Side-chain swaps in a minibinder for a DUF4325 protein

The target is a DUF4325 domain-containing protein from Flavobacteriaceae. Its site spans helices and loops, mixing hydrophobic, polar and charged side chains.

Target sequence: MKISVLDIIKSELATNLTDGSVLFEAIKSHKPSEITISFVGVRRISTLFLNESIGQYAMNNATDIQELKFEYPAGKEMFSFKVNDVIENALMGDEYDTLIDNALLSM

The 79-residue starting minibinder: SKELENAVEMFIKKLRTTLQRALFHKSPALMRLLEAAVADYKKYKDNAEKLRELLDMYQKEYVEIEFKVDAEVRRRAHN

The predicted pose of the binder on its target:
Amino acid sequence: MKISVLDIIKSELATNLTDGSVLFEAIKSHKPSEITISFVGVRRISTLFLNESIGQYAMNNATDIQELKFEYPAGKEMFSFKVNDVIENALMGDEYDTLIDNALLSM
Amino acid sequence: SKELENAVEMFIKKLRTTLQRALFHKSPALMRLLEAAVADYKKYKDNAEKLRELLDMYQKEYVEIEFKVDAEVRRRAHN
């Protein structure tokens, strides 16, 4: 089943938390092997959007997230880089949050 | 008010994880944004109108920082 980000968020700009939540709600009940997420027609993406959507989904489906398929528009090489980065960070979990908090609070 | 506090805390958490990514690792602009968000949350956590205003502003600034980093990565790839 192909899920179009453009059709789900009704915008060419996948850049905010609200739209990220909309995408997450649309995919959360499906298994990674059942879906292909398409970015065709999307002009910009941000890791803010991706963390809220695909990052959250990856945390909930960590064991089989590698089966999740993607379709990217031509000429948007940064899209796949950002998606892969978000998934990798989501799979690392929360262990680094505490280290960052301690460093910032001690400043 | 409680929902808004949770949204700001989640934004701060996501900023922390973003700083560890290879693309954004040690970005001075993103570090400054995180520091500002933490300080403003501590100062205004009981003021929902201010927190809503700050959250909107930080999300916009985050995206601007990200797109500047995107442009820099593209420039390096051409060199």

All structures and changes in binding here are computed, not measured. Each round is compared with the current lead, initially the starting design. Residues belong to the binder unless marked as the target's.

Round 1. Would Q20Y with Y62E be expected to mature affinity? Prediction: No, it erodes affinity. In the current lead, Q20 on helix 1 rests against target I100, while Y62 on helix 3 hydrogen-bonds to target T47 and touches target L48. The variant cannot be placed reliably, and neither swap can be blamed alone.

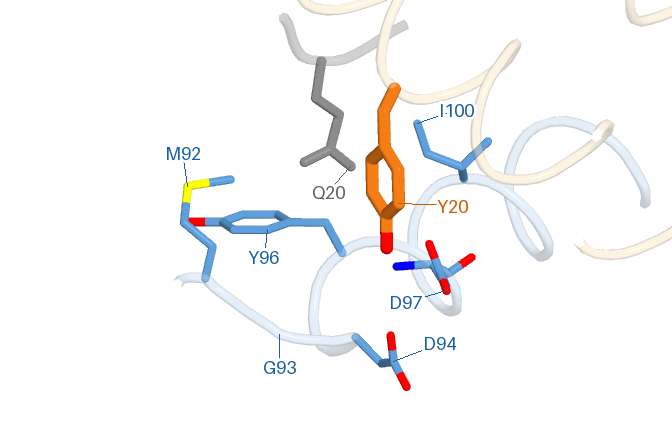
Q20Y overlaid on the earlier pose near target Y96, D97 and I100, with the old side chain gray, the new one orange and target residues blue. Here and below, any dashes link polar atoms that lie close in one sampled model; the text follows the consensus of the predictions, so the two can differ.

Round 2. Which way does binding move with F24R and E66Q? Prediction: Downward, binding deteriorates. F24 on helix 1 has no stable partner, but E66 on helix 3 hydrogen-bonds to target T47 and forms a salt bridge with target K82. Glutamine lacks the charge for that bridge, a possible cause, though the variant's position is uncertain.

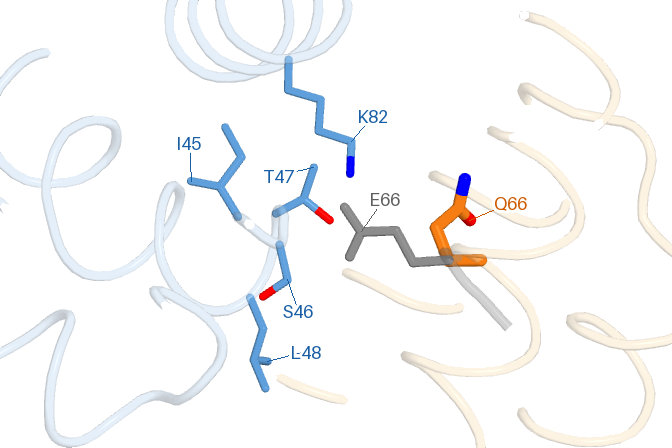
E66Q overlaid on the earlier pose beside target S46, T47 and K82.

Round 3. Should we expect Q20R with E66D to improve the binder? Prediction: No, expect a decline. Aspartate keeps the charge of E66 but may be too short to reach target T47 and K82 together. Arginine also replaces the glutamine beside target I100, and no dependable complex emerges to clarify either effect.

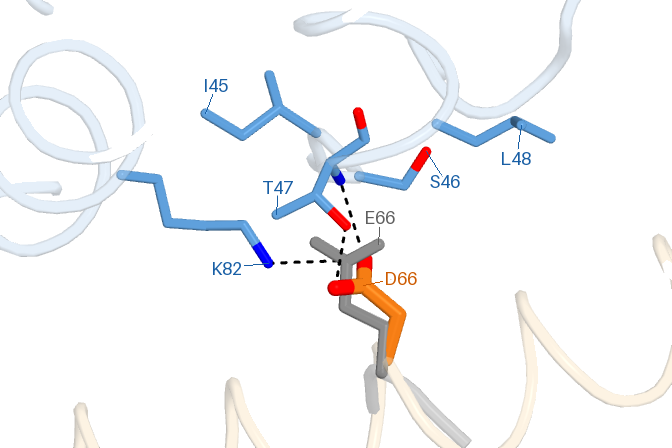
E66D beside target S46, T47 and K82.

Round 4. Gain, loss or no change from R21Q with F24Q? Prediction: A large gain, and this becomes the current lead. On helix 1, Q21 keeps the contact with target T47 but gives up arginine's salt bridge to target D85. Q24 hydrogen-bonds to target D85 and N89, where phenylalanine made no lasting contact. Amides plausibly suit this polar patch, although the swaps are not tested separately. Among other shifts, Q20 gains a hydrogen bond to target N51 and L19 meets target A103.

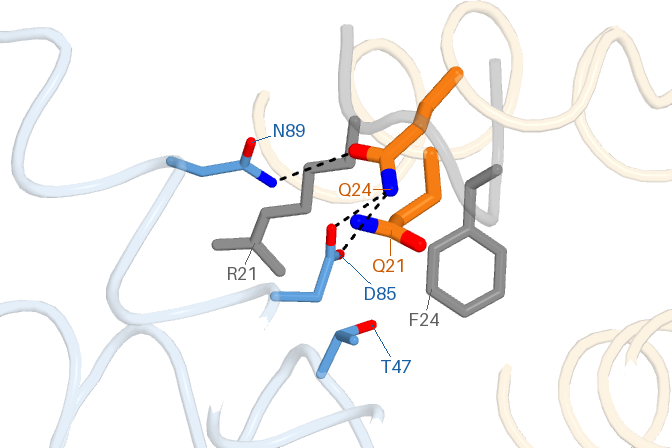
R21Q and F24Q near target T47, D85 and N89, with the old binder overlaid on the new pose.

Round 5. Does M10L tend to improve or spoil binding? Prediction: It tends to spoil it. M10 on helix 1 lies against target L17, which leucine only grazes. Methionine's longer, unbranched chain probably spans the gap better.

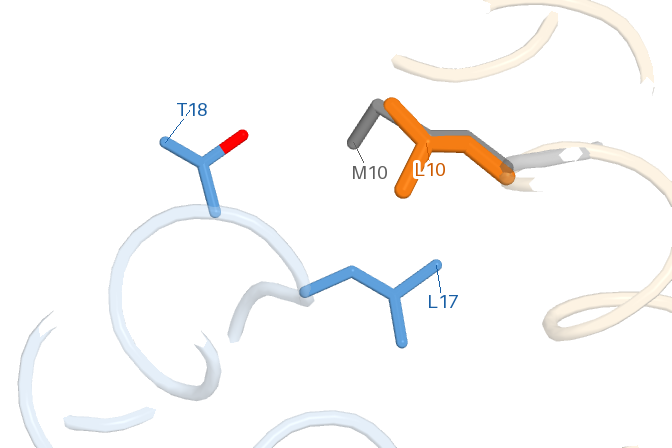
M10L beside target L17 and T18.

Round 6. Is binding preserved in the L15Y variant? Prediction: No, it is greatly reduced. Both side chains touch target L104 from helix 1, but R16 loses its contact with that residue and Q20 loses its bond to target N51. The bulkier ring may shift the helix, at a cost that new contacts with target M107 and R44 do not repay.

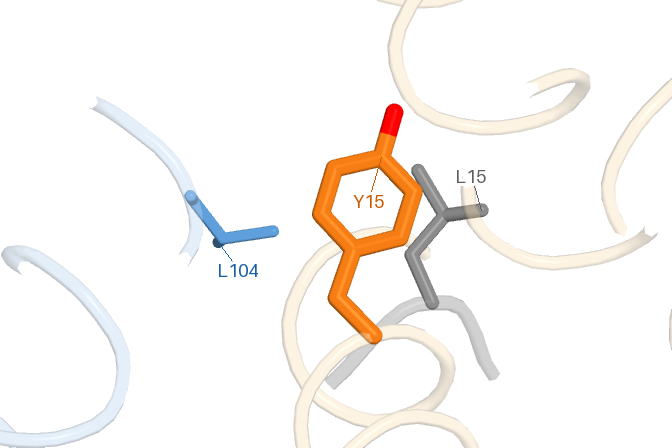
L15Y beside target L104.

Round 7. Would R16V with E66L count as an affinity-maturing change? Prediction: No, it erodes affinity severely. R16 on helix 1 forms salt bridges with target D97 and D101, as E66 does with target K82. Hydrophobic replacements can make none of these, which may explain why the variant finds no convincing placement.

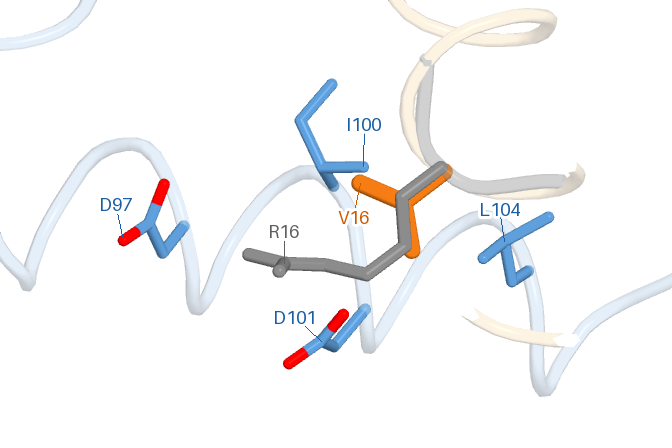
R16V overlaid on the earlier pose near target D97, I100, D101 and L104.

Round 8. In which direction do Q59E and F67E take binding? Prediction: Upward, binding improves, and both helix 3 swaps join the current lead. Like the glutamine before it, E59 touches target N16 and L48 and hydrogen-bonds to the backbone of target L17. E67 forms a salt bridge with target R44, which phenylalanine hardly reached, while E66 loses a hydrogen bond to target S46. The new charge pair is a plausible contributor, but neither swap is isolated.

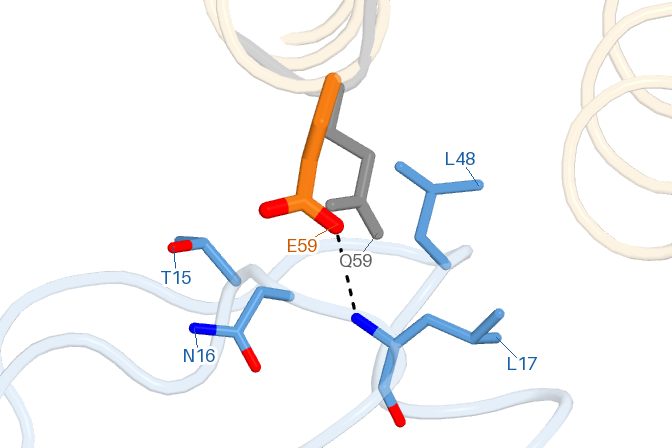
Q59E among target T15, N16, L17 and L48.

Round 9. If we introduce K13H and E59V, should the binder improve? Prediction: No, expect a steep decline. K13 on helix 1 touches target L17 and pairs with the charge of target E52. Histidine is shorter and mostly neutral, and valine's side chain cannot hydrogen-bond to the target backbone as E59 does. Either could matter, but the bound arrangement is unresolved.

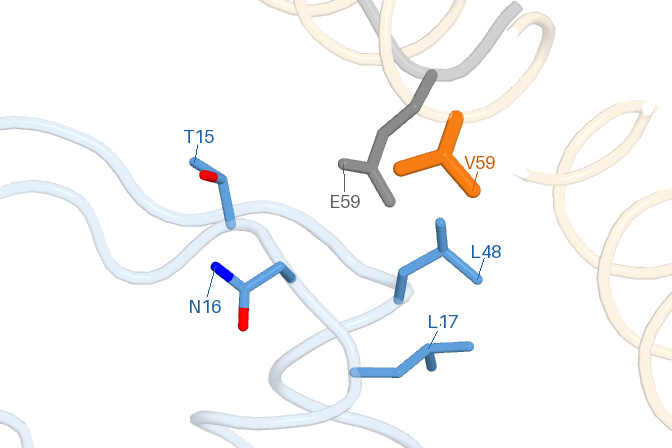
E59V among target T15, N16, L17 and L48.

Round 10. Do Q20E and Q24K bring a gain, a loss or no change? Prediction: A large loss. E20 hydrogen-bonds to target N89 and Y96 instead of target N51. K24 replaces glutamine's hydrogen bonds to target D85 and N89 with a salt bridge to target D85. The neutral pair appears to fit this network better, despite the new interactions.

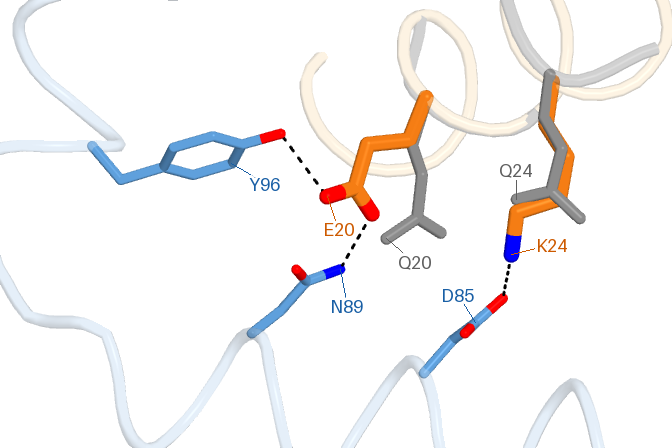
Q20E and Q24K near target D85, N89 and Y96, with the old binder overlaid on the new pose.

Round 11. Is Q20R alone likely to improve or spoil binding? Prediction: It spoils it badly. Arginine gives up the hydrogen bond to target N51 and forms a salt bridge with target D97, while R16 loses its own bridge there. The two arginines may compete for the same partner.

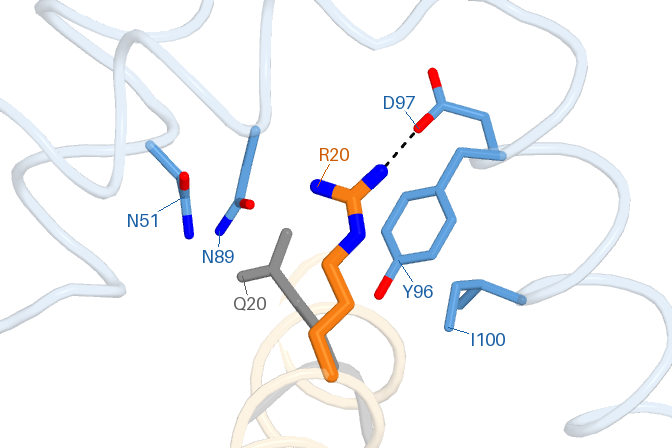
Q20R among target N51, Y96, D97 and I100.

Round 12. Does binding hold up under M10S with E66S? Prediction: No, it falls sharply. Serine is probably too small to replace M10 against target L17, and it lacks the charge that E66 offers target K82. With no trustworthy model of the complex, the share of each swap stays open.

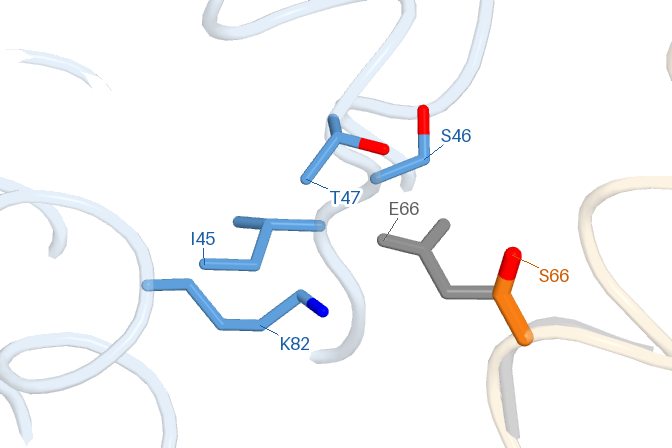
E66S overlaid on the earlier pose beside target S46, T47 and K82.

Round 13. Would Y62I be expected to mature affinity? Prediction: No, it erodes affinity greatly. Tyrosine hydrogen-bonds to target T47 and leans on target L48, whereas isoleucine holds no consistent contact. Q24 also loses its bond to target N89. This position seems to need the ring's reach, its hydroxyl or both.

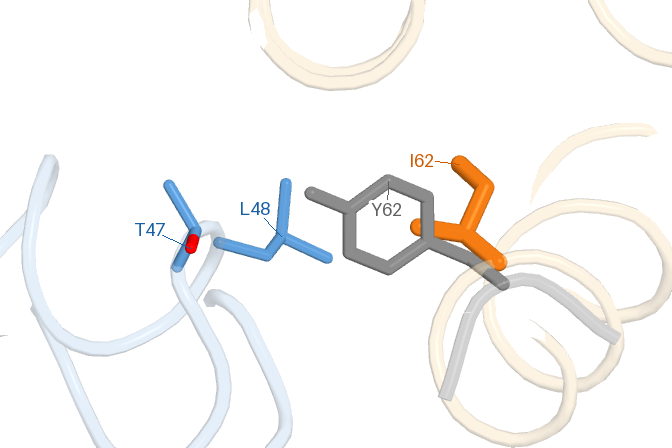
Y62I beside target T47 and L48.

Round 14. Which way does binding go with R16V alone? Prediction: Steeply downward. Arginine pairs with target D97 and D101 while lying along target I100 and L104. The variant has no reliable docking position, but short, uncharged valine seems unable to serve both the acidic and the hydrophobic parts of this surface.

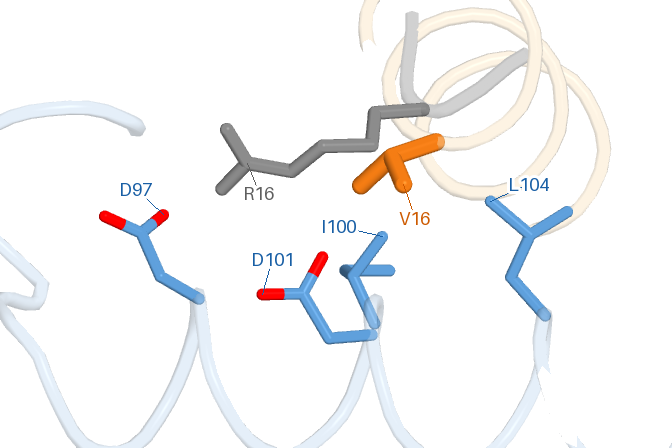
R16V overlaid on the earlier pose near target D97, I100, D101 and L104.

Round 15. Should L23P with R74M make a better binder? Prediction: No, expect a large decline. L23 on helix 1 only brushes target I100, and R74 on helix 3 rests on target M78. These contacts explain little, and the variant's placement is uncertain. Proline may distort the helix, though R74M could also contribute.

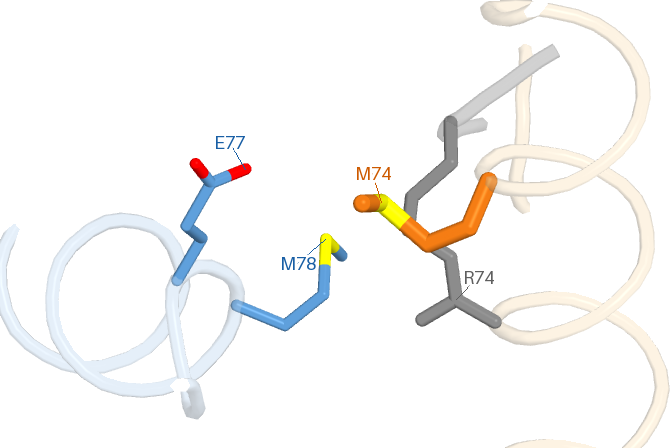
R74M beside target E77 and M78.

Round 16. Gain, loss or no change from K13Y with K14W? Prediction: A large loss. Both helix 1 lysines touch target L17, with K13 also bridging to target E52 and K14 meeting target L48. Losing the charge pair or crowding the site with large rings could be responsible, but no clear bound structure settles it.

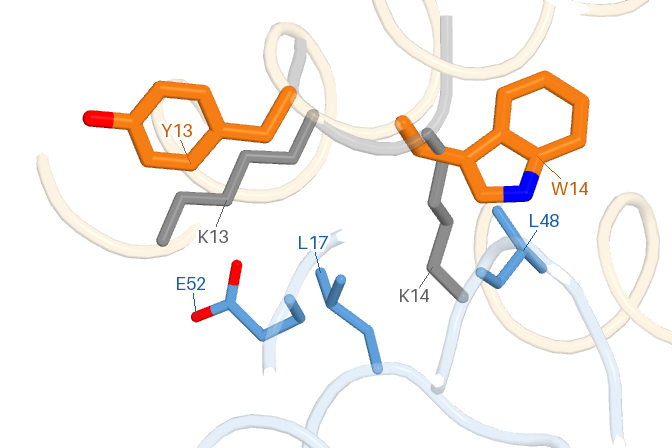
K13Y and K14W overlaid on the earlier pose near target L17, L48 and E52.

Round 17. Is binding preserved in the K14F variant? Prediction: Preserved and improved, making this the current lead. Lysine touches target L17 and L48, while phenylalanine keeps only the latter and L55 on helix 3 picks up target L17. E66 loses some packing against target T47 but retains its hydrogen bonds. An uncharged ring probably suits this leucine patch better than lysine does.

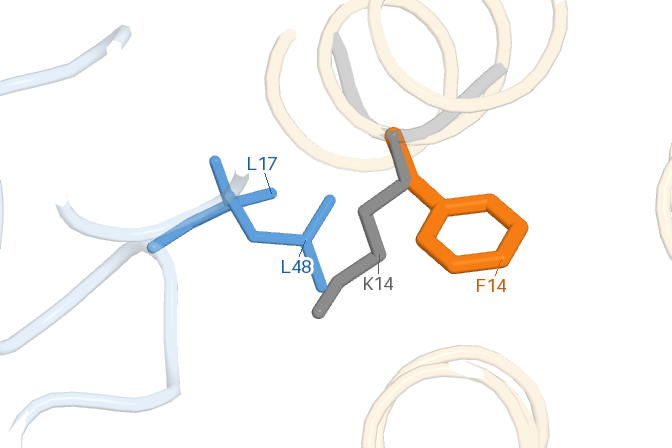
K14F beside target L17 and L48.

The best design overall carries K14F, R21Q, F24Q, Q59E and F67E. It is predicted to bind far better than the start, with a confidently modelled interface.

Final sequence: SKELENAVEMFIKFLRTTLQQALQHKSPALMRLLEAAVADYKKYKDNAEKLRELLDMYEKEYVEIEEKVDAEVRRRAHN

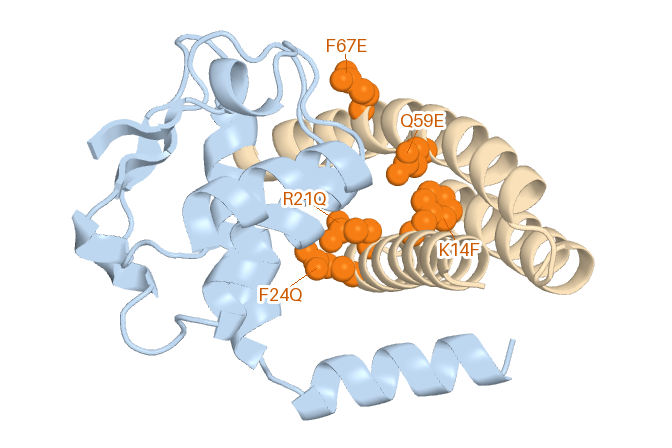
The final complex, with the target pale blue, the binder pale orange and side chains that differ from the start as orange spheres.

What does this target want from a binder? Helices 1 and 3 carry most of the interface. On helix 1, the predictions favor hydrophobic M10, F14 and L15 against target L17, L48 and L104 respectively. They favor long, positive side chains opposite acids, with K13 at target E52 and R16 at target D101. Neutral glutamines at 20, 21 and 24 suit the polar patch of target T47, N51, D85 and N89.

On helix 3, the predictions favor Y62 at target T47 and L48, with glutamates at 59, 66 and 67 facing the target's L17 backbone, K82 and R44. The evidence for positions 13, 21, 24, 59, 66 and 67 comes only from paired swaps, so it is less certain.

The predictions argue against shortening the side chains at 10, 16 or 62, putting tyrosine at 15 or placing a charge at 20. More tentatively, they also disfavor replacing E66 or introducing proline into helix 1.